# Editing a nanobody against an NRDE family protein

The target was an NRDE family protein from Gammaproteobacteria.

Target sequence: MCLVVFAWKMHPEYRLVLAANRDEFHKRPARELHWWPDYPDILAGRDLQAGGTWLAVSKPGRFATVTNYREQLSQRPGLRSRGEIITNFVSSAAPVGKFVASLESDDYAGFSLLAADRDELWYVSNRGDEAVRLAPGVYGLSNASLDTPWTKLVRTRDALRNLTESGEVDETTLLRIMADRTPAPSTDVEAGNLPFVLAKALTAPHIVSAEYGTRCSTALTWSEQEKISVCERRFDVAGTASGDSRYSFAAT

Starting nanobody, numbered sequentially rather than by an antibody scheme: EVKLVESGGGLVQPGGSLRLSCAASGFDVRYDLVGWYRQTPGKQRDLVADIDFFLFIFYGDSVKGRFTISRDNTKNTVYLQMNSLKPEDTAVYYCAREDDNEVYSKVYWGQGTQVTVSS

The two are predicted to dock like this:
């Protein structure tokens, strides 16, 4: 996952309101949001090369998503897949705090994890952030620590806060805030060796470029009545919506 | 099958230059994080340099300004130009590829090429 904005216990109807964008190379194969045949309680998209996922919910009422850090080549061989953290968590019955405390963080490349059950939402990173049980609030996460004030994170988080305060939370409004292609101001773009046009496009919440871009947007609500609703909107190379997958279920 | 084949190592005097090549097959060097490690006997492999799709480049502190990593996408090859070589650059140099995203990470290694800097 590359950009996640979420409201935890900030809405009278929903314990969790979440919107997210996954950015990836267009050629990397994935299967759309579905109930997994080999793990029938898991609802997630699937990375077909790695066999894991970037965001999942489960029938018992567990949620997790993971983001990475941009890092140099790994110094350690044999790192484990970060997607397995999600699969293991949503398949577990362990209290969220115990699960995050038991993670062998050195076995993985840099990540940030959001993990929740109906009562608690935890944030942890293996890049300097200690695990914390999140208070009610509106948050953003990208490829750094929680609420790192990148232009795309702040803009999208503020839009979600406004939706939450106005009461206008639904699938359509959540997907709309994640469709923002507005880049950071040119003075804030750090291109390095990249062509400036590409570097600028990478600063937007919704990325459109020839080889890399936003592959899907996810809208998720978890009601106080235990209804979980998930929509995944997929995009083609041109950034045009190419299909939606919708699921709703009662967490048991 | 992912393969990484290093070449261009050898014996060189201090102050000399070498160019290492890493010919890749089974993946496209453009889309992955690809680079060079080196290892002296009894020590851990040290990251020398890497390059990714976004053209972010890393250099280890001991080689910055002397070594240049580059990539030729049409030959599916990554290069390490090593200038102003010192005896402490003597090592086995490994090409490495990391297949990485938010859900997955795996590092693939070549067989290595010996570089010896000696007068």
């Amino acid at each position: 996952m590359c950009l996640v904005v979420f409201a935890w216990k900030m809405h009278p109807e929903y314990r969790l309101v979440l919107a997210a964008n996954r950015d990836e190379f267009h050629k990397r194969p994935a299967r759309e949001l579905h109930w997994w045949p080999d793990y029938p309680d898991i609802l997630a998209g699937r990375d077909l090369q790695a066999g894991g996922t970037w965001l999942a919910v489960s029938k018992p009422g567990r949620f997790a998503t993971v983001t990475n850090y941009r890092e140099q080549l790994s110094q350690r061989p044999g790192l484990r897949s970060r997607g397995e953290i999600i699969t293991n968590f949503v398949s577990s019955a362990a209290p969220v705090g115990k699960f995050v405390a038991s993670l062998e963080s050195d076995d993985y490349a840099g990540f940030s994890l959001l993990a929740a059950d109906r009562d608690e939402l935890w944030y942890v990173s293996n890049r300097g952030d200690e695990a914390v049980r999140l208070a009610p609030g509106v948050y953003g996460l990208s490829n750094a620590s929680l609420d790192t004030p990148w232009t795309k994170l702040v803009r999208t988080r503020d839009a979600l806060r406004n939706l939450t305060e106005s009461g206008e939370v639904d699938e359509t409004t959540l997907l709309r805030i994640m469709a923002d292609r507005t880049p950071a101001p040119s003075t804030d773009v750090e291109a390095g060796n990249l062509p400036f046009v590409l570097a600028k496009a990478l600063t937007a919440p919704h990325i459109v470029s020839a080889e890399y871009g936003t592959r899907c947007s996810t809208a998720l609500t978890w009601s106080e009545q235990e209804k979980i609703s998930v929509c995944e909107r997929r995009f083609d190379v041109a950034g045009t919506a190419s299909g939606d997958s919708r699921y709703s279920f009662a967490a048991t | 099958e992912v393969k990484l084949v290093e070449s261009g190592g050898g014996l060189v005097q201090p102050g000399g230059s070498l160019r290492l090549s890493c010919a890749a097959s089974g993946f496209d060097v453009r889309y992955d994080l690809v680079g060079w490690y080196r290892q002296t006997p009894g020590k851990q492999r040290d990251l020398v340099a890497d390059i990714d799709f976004f053209l972010f480049i890393f250099y280890g502190d001991s080689v910055k300004g002397r070594f240049t990593i580059s990539r030729d996408n049409t030959k599916n090859t990554v290069y390490l130009q090593m200038n102003s070589l010192k005896p402490e650059d003597t090592a086995v140099y490994y090409c490495a590829r990391e297949d990485d995203n938010e859900v997955y990470s795996k590092v693939y290694w070549g067989q290595g090429t010996q570089v010896t800097v000696s007068s």

All structures, and every verdict on whether binding rose, fell or held, were computed rather than measured.

## Candidate 1

With binder leucine 33 changed to isoleucine and aspartate 50 to valine, the complex was predicted to hold less tightly than with the starting nanobody, the initial reference. Both original residues had rested against target Gln72 and Leu73, and Asp50 had hydrogen-bonded to the Leu73 backbone. Valine's side chain cannot make that bond, a possible cost, but the candidate had no reliable pose to confirm this.

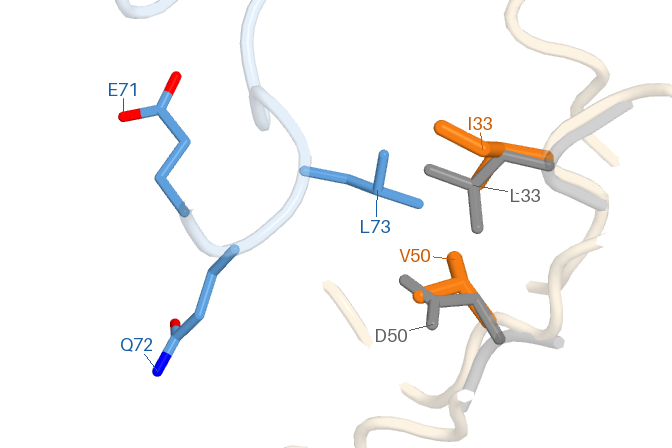
Leucine 33 to isoleucine and aspartate 50 to valine beside target Gln72 and Leu73, with old side chains gray, new ones orange and target residues blue. Each close-up shows one of several predicted models, with close polar atoms joined by dashes; the description keeps to bonds found in a majority of the models.

## Candidate 2

Changing tyrosine 31 to glycine, phenylalanine 58 to tyrosine and glutamate 102 to leucine made predicted binding much weaker. In the reference, Glu102 of the CDR3 loop formed a salt bridge with target Arg22, hydrogen-bonded to the Met1 backbone and lay against Trp54, Thr67 and Asn68. Leucine offers neither polar interaction. With three edits and no dependable structure, however, the loss could not be pinned on it.

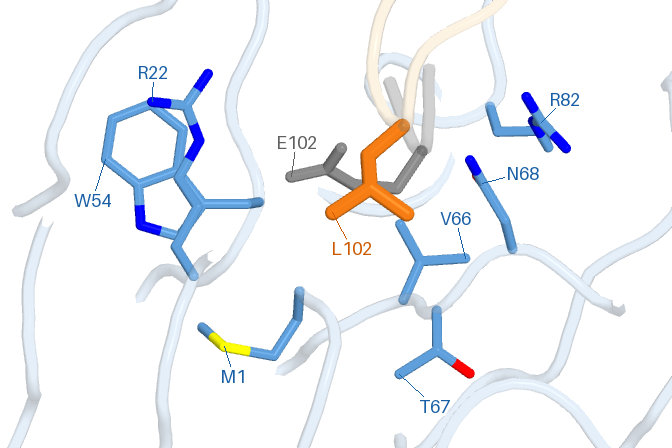
Glutamate 102 to leucine among target Met1, Arg22, Trp54 and Asn68.

## Candidate 3

Computationally, the binder carrying tyrosine 31 to proline and glutamate 102 to asparagine bound far less favorably than the reference. Tyr31, in CDR1, had touched target Phe25, Lys27 and Glu211. Asparagine kept position 102 polar but removed the charge facing target Arg22, so polarity alone may not have sufficed. The new contacts were uncertain.

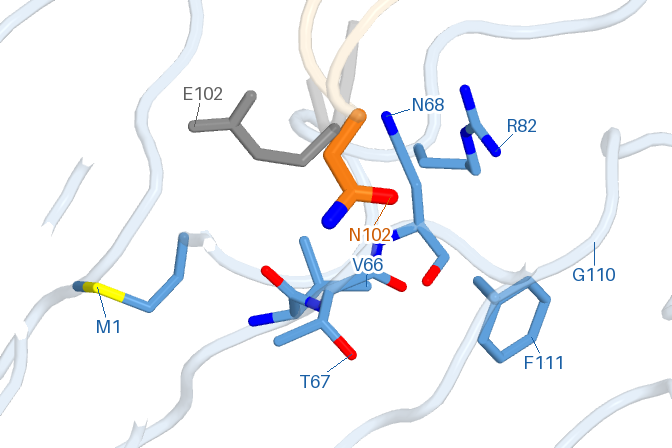
Glutamate 102 to asparagine near target Met1, Thr67, Asn68 and Arg82.

## Candidate 4

The variant with phenylalanine 58 to tryptophan, asparagine 101 to aspartate and serine 105 to asparagine was predicted to form a much looser complex than the reference. It could not be placed confidently. Binder Asn101 had hydrogen-bonded to target Glu24 and Asp47, and aspartate would replace that donor with a negative charge beside two acids. Repulsion was plausible, though the bulkier ring near target Gln72 or the edit at 105 could also have mattered.

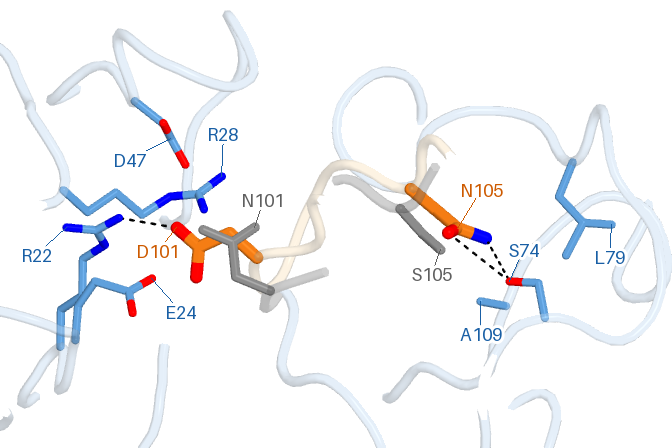
Asparagine 101 to aspartate and serine 105 to asparagine, with target Glu24, Asp47, Ser74 and Leu79.

## Candidate 5

Editing aspartate 50 to leucine and glutamate 102 to tryptophan weakened modelled binding sharply. Both acids had accepted hydrogen bonds from the target backbone, at Leu73 and Met1 respectively. Their hydrophobic replacements probably forfeited these, along with the salt bridge to target Arg22, although no trustworthy pose emerged.

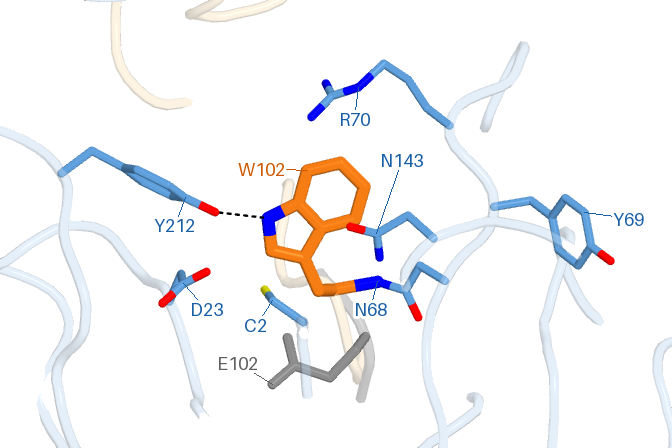
Glutamate 102 to tryptophan with target Asn68, Tyr69, Arg70 and Tyr212.

## Candidate 6

In the calculations, the binder with tyrosine 31 to lysine and leucine 33 to asparagine bound much less well than the reference. Its placement was unresolved. Lysine may have brought a like charge near target Lys27, while asparagine would be a poorer partner than leucine for the greasy side chain of target Leu73.

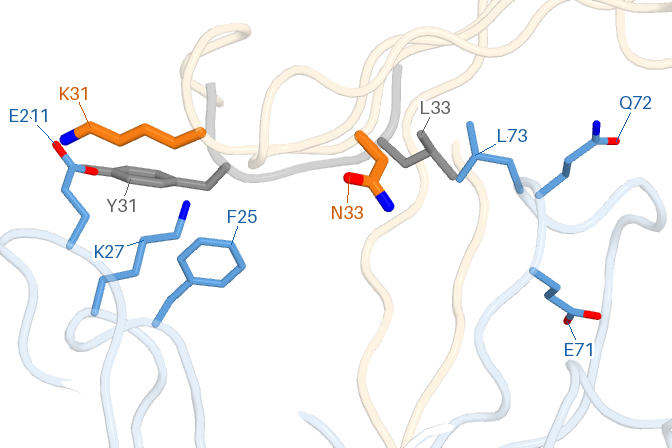
Tyrosine 31 to lysine and leucine 33 to asparagine, with target Phe25, Lys27, Leu73 and Glu211.

## Candidate 7

With arginine 30 changed to lysine and glutamate 102 to leucine, the complex was expected to be far less tight than the reference. Lysine could in principle preserve the salt bridge from binder Arg30 to target Glu211, whereas leucine could not pair with target Arg22. That made position 102 the likelier cause, an inference from chemistry since the modelled arrangement was unreliable.

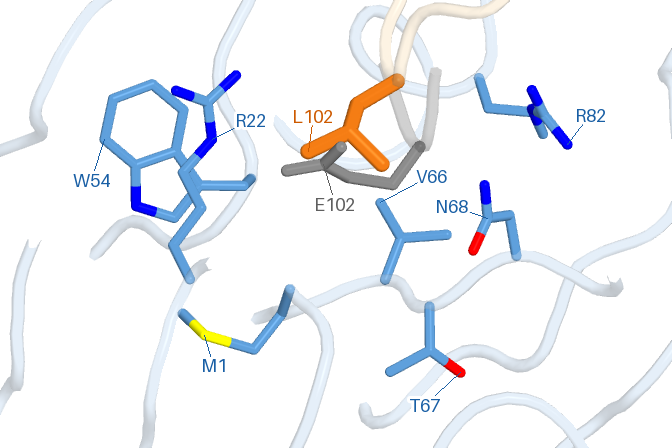
Glutamate 102 to leucine, laid onto the reference pose, near target Met1, Arg22 and Trp54.

## Candidate 8

Together, asparagine 101 to aspartate, glutamate 102 to aspartate and tyrosine 104 to asparagine made computed binding much weaker. Binder Tyr104 had leaned on target Ala50, and no convincing pose showed what replaced that contact. Position 102 kept its charge, but as in candidate 4, an added acid at 101 may have been repelled by target Glu24 and Asp47.

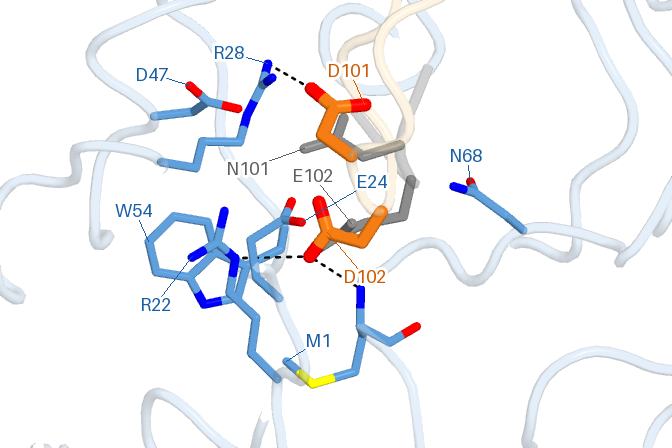
Glutamate 102 to aspartate and asparagine 101 to aspartate, near target Arg22, Glu24 and Asp47.

## Candidate 9

Computationally, the binder carrying valine 34 to isoleucine, valine 103 to glutamine and serine 105 to tyrosine bound far worse than the reference. Binder Val34 and Ser105 had only grazed the target. Val103 had nestled against target Asp47, Thr53 and Trp54 while its backbone bonded to Ser81, Arg82 and Gly83. A longer, polar glutamine might have upset that fit, but the structure was too uncertain to tell.

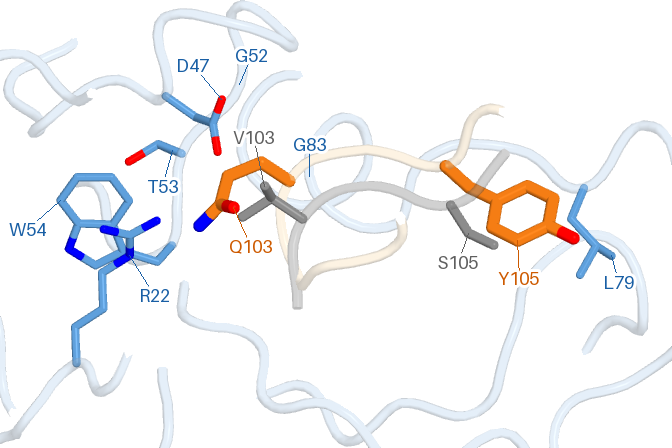
Valine 103 to glutamine and serine 105 to tyrosine, with target Asp47, Thr53, Trp54 and Leu79.

## Candidate 10

The variant with arginine 30 to lysine, tyrosine 31 to proline and glutamate 102 to aspartate was predicted to hold the target about as tightly as the reference. Lys30 kept the salt bridge to target Glu211, while Pro31 retained only the contact with target Phe25. Asp102 lost some packing but still reached target Arg22 and the Met1 backbone, and framework Tyr37 gained contact with target Gln75.

Candidate 3 had paired the same proline with a neutral residue at 102, so the contrast suggested that the negative charge mattered more than the ring at 31. The starting nanobody remained the reference.

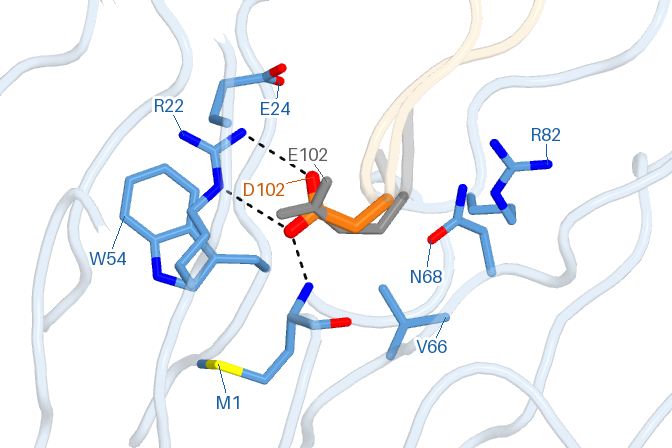
Glutamate 102 to aspartate beside target Met1, Arg22, Glu24 and Arg82.

## Candidate 11

Changing arginine 30 to lysine and serine 105 to phenylalanine made predicted binding stronger. Lys30 again paired with target Glu211. Where serine had hardly reached, Phe105 lay against target Ser74, Pro77, Leu79 and Ala109, and its backbone bonded to Ser81. Binder Val107 and Trp109 also settled onto target Pro77, though some contacts elsewhere lapsed. Covering this largely nonpolar patch may have helped, but neither edit was tested alone. Both were carried into the new reference.

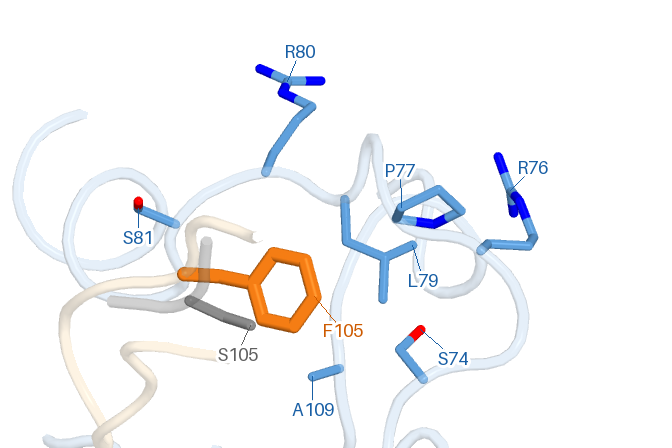
Serine 105 to phenylalanine with target Ser74, Pro77, Leu79 and Ala109.

## Candidate 12

As modelled, the binder with phenylalanine 53 to arginine, asparagine 101 to tyrosine and glutamate 102 to glutamine bound far less favorably than the new reference. No clear pose was found, and each edit had a possible cost. Arginine removed a ring from target Phe25, tyrosine put bulk where a small amide had bonded to target Glu24 and Asp47, and glutamine neutralized the partner of target Arg22.

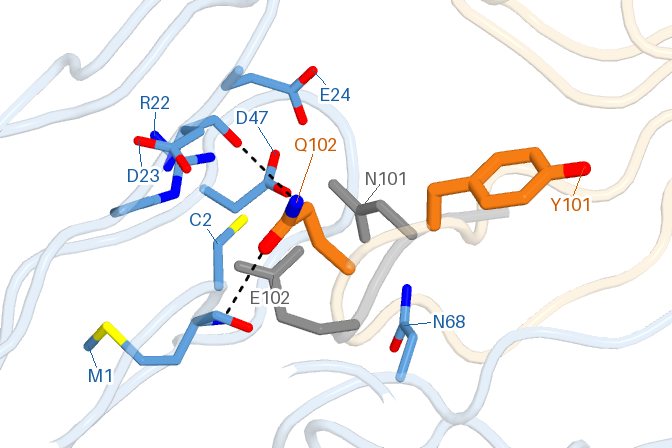
Glutamate 102 to glutamine and asparagine 101 to tyrosine, near target Met1, Arg22, Glu24 and Asp47.

## Candidate 13

With phenylalanine 56 changed to asparagine and asparagine 101 to serine, the computed complex was much less tight than the reference. Phe56, in CDR2, had rested on target Arg70, whereas Asn56 found no lasting partner. Ser101 kept its backbone bond to target Arg82 but lost the bonds to Glu24 and Asp47, perhaps because it was too short. Binder Asp50 and Glu98 also lost hydrogen bonds to the target backbone, so the effects spread beyond the edited sites.

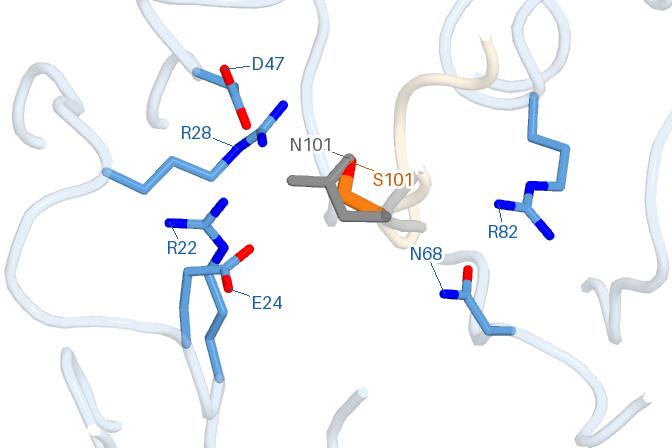
Asparagine 101 to serine with target Glu24, Asp47 and Arg82.

## Candidate 14

Editing tyrosine 104 to asparagine, phenylalanine 105 to alanine and valine 107 to glutamine strengthened predicted binding. Asn104 preserved the contact with target Ala50 and the backbone bond to Arg82. Ala105 gave up the ring's packing, and Gln107 traded contact with target Pro77 for a hydrogen bond to the Ser74 backbone.

Nearby, binder Glu98 and Glu102 gained hydrogen bonds to target Ser74 and Arg82 respectively, and Val103 reached target Ala50. A better-seated loop may have outweighed the lost packing, though no single edit could take the credit. All three entered the reference.

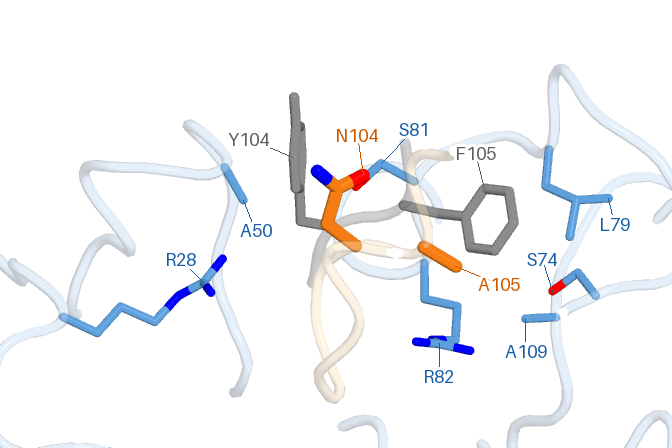
Phenylalanine 105 to alanine and tyrosine 104 to asparagine, with target Ala50, Leu79, Arg82 and Ala109.

## Candidate 15

Computationally, the binder carrying phenylalanine 54 to methionine and glutamate 102 to glutamine bound much more poorly than the reference. Phe54 had sat against target Leu194, Leu202 and Tyr212, a hydrophobic patch that flexible methionine might cover less well. Glutamine kept glutamate's length without its charge, again hinting at the value of the salt bridge, although the pose was too doubtful to verify either idea.

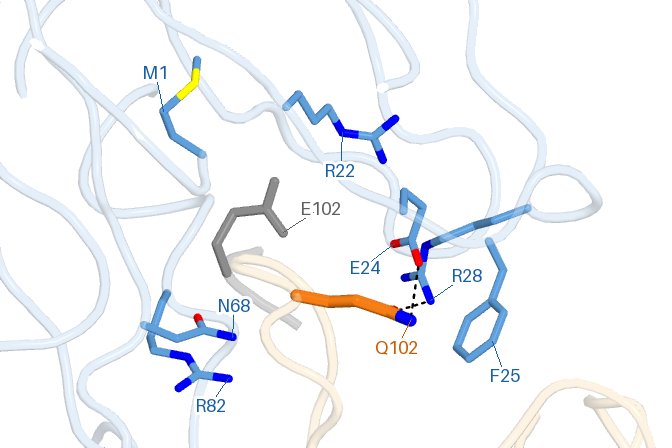
Glutamate 102 to glutamine near target Met1, Arg22, Glu24 and Asn68.

## The resulting design

Candidate 14 was the best overall, differing from the start by arginine 30 to lysine, tyrosine 104 to asparagine, serine 105 to alanine and valine 107 to glutamine. Its predicted binding was far better than the start's, with moderate confidence in the modelled interface.

Final sequence: EVKLVESGGGLVQPGGSLRLSCAASGFDVKYDLVGWYRQTPGKQRDLVADIDFFLFIFYGDSVKGRFTISRDNTKNTVYLQMNSLKPEDTAVYYCAREDDNEVNAKQYWGQGTQVTVSS

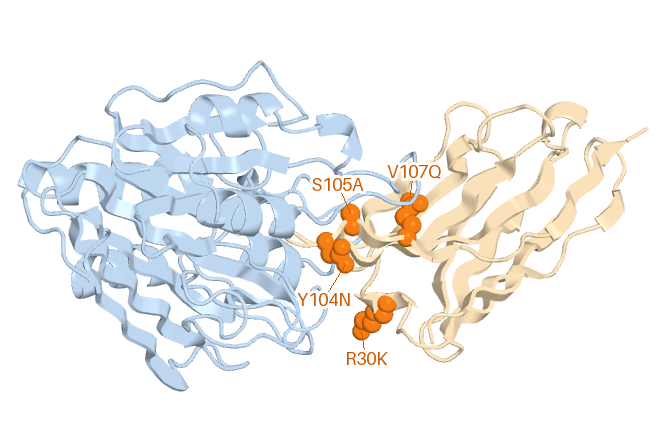
The whole final complex, with the target pale blue, the binder pale orange and side chains that differ from the start as orange spheres.

## What this target wants

The predictions favored a CDR3 built around Asn101, donating hydrogen bonds to target Glu24 and Asp47; an acid at 102, facing target Arg22; and compact Val103, against target Thr53 and Trp54. Large rings were unnecessary at 104 and 105 in the design where Gln107 reached the target Ser74 backbone.

Elsewhere, the favored designs kept a positive charge at 30 for target Glu211, Leu33 and Asp50 against target Gln72 and Leu73, and phenylalanines at 53, 54, 56 and 58 for packing.

Since edits always came in groups, the warnings are inferences: the predictions favored avoiding a neutral residue at 102, an acid or a change of size at 101, a long polar side chain at 103 and a hydrophobic replacement for Asp50.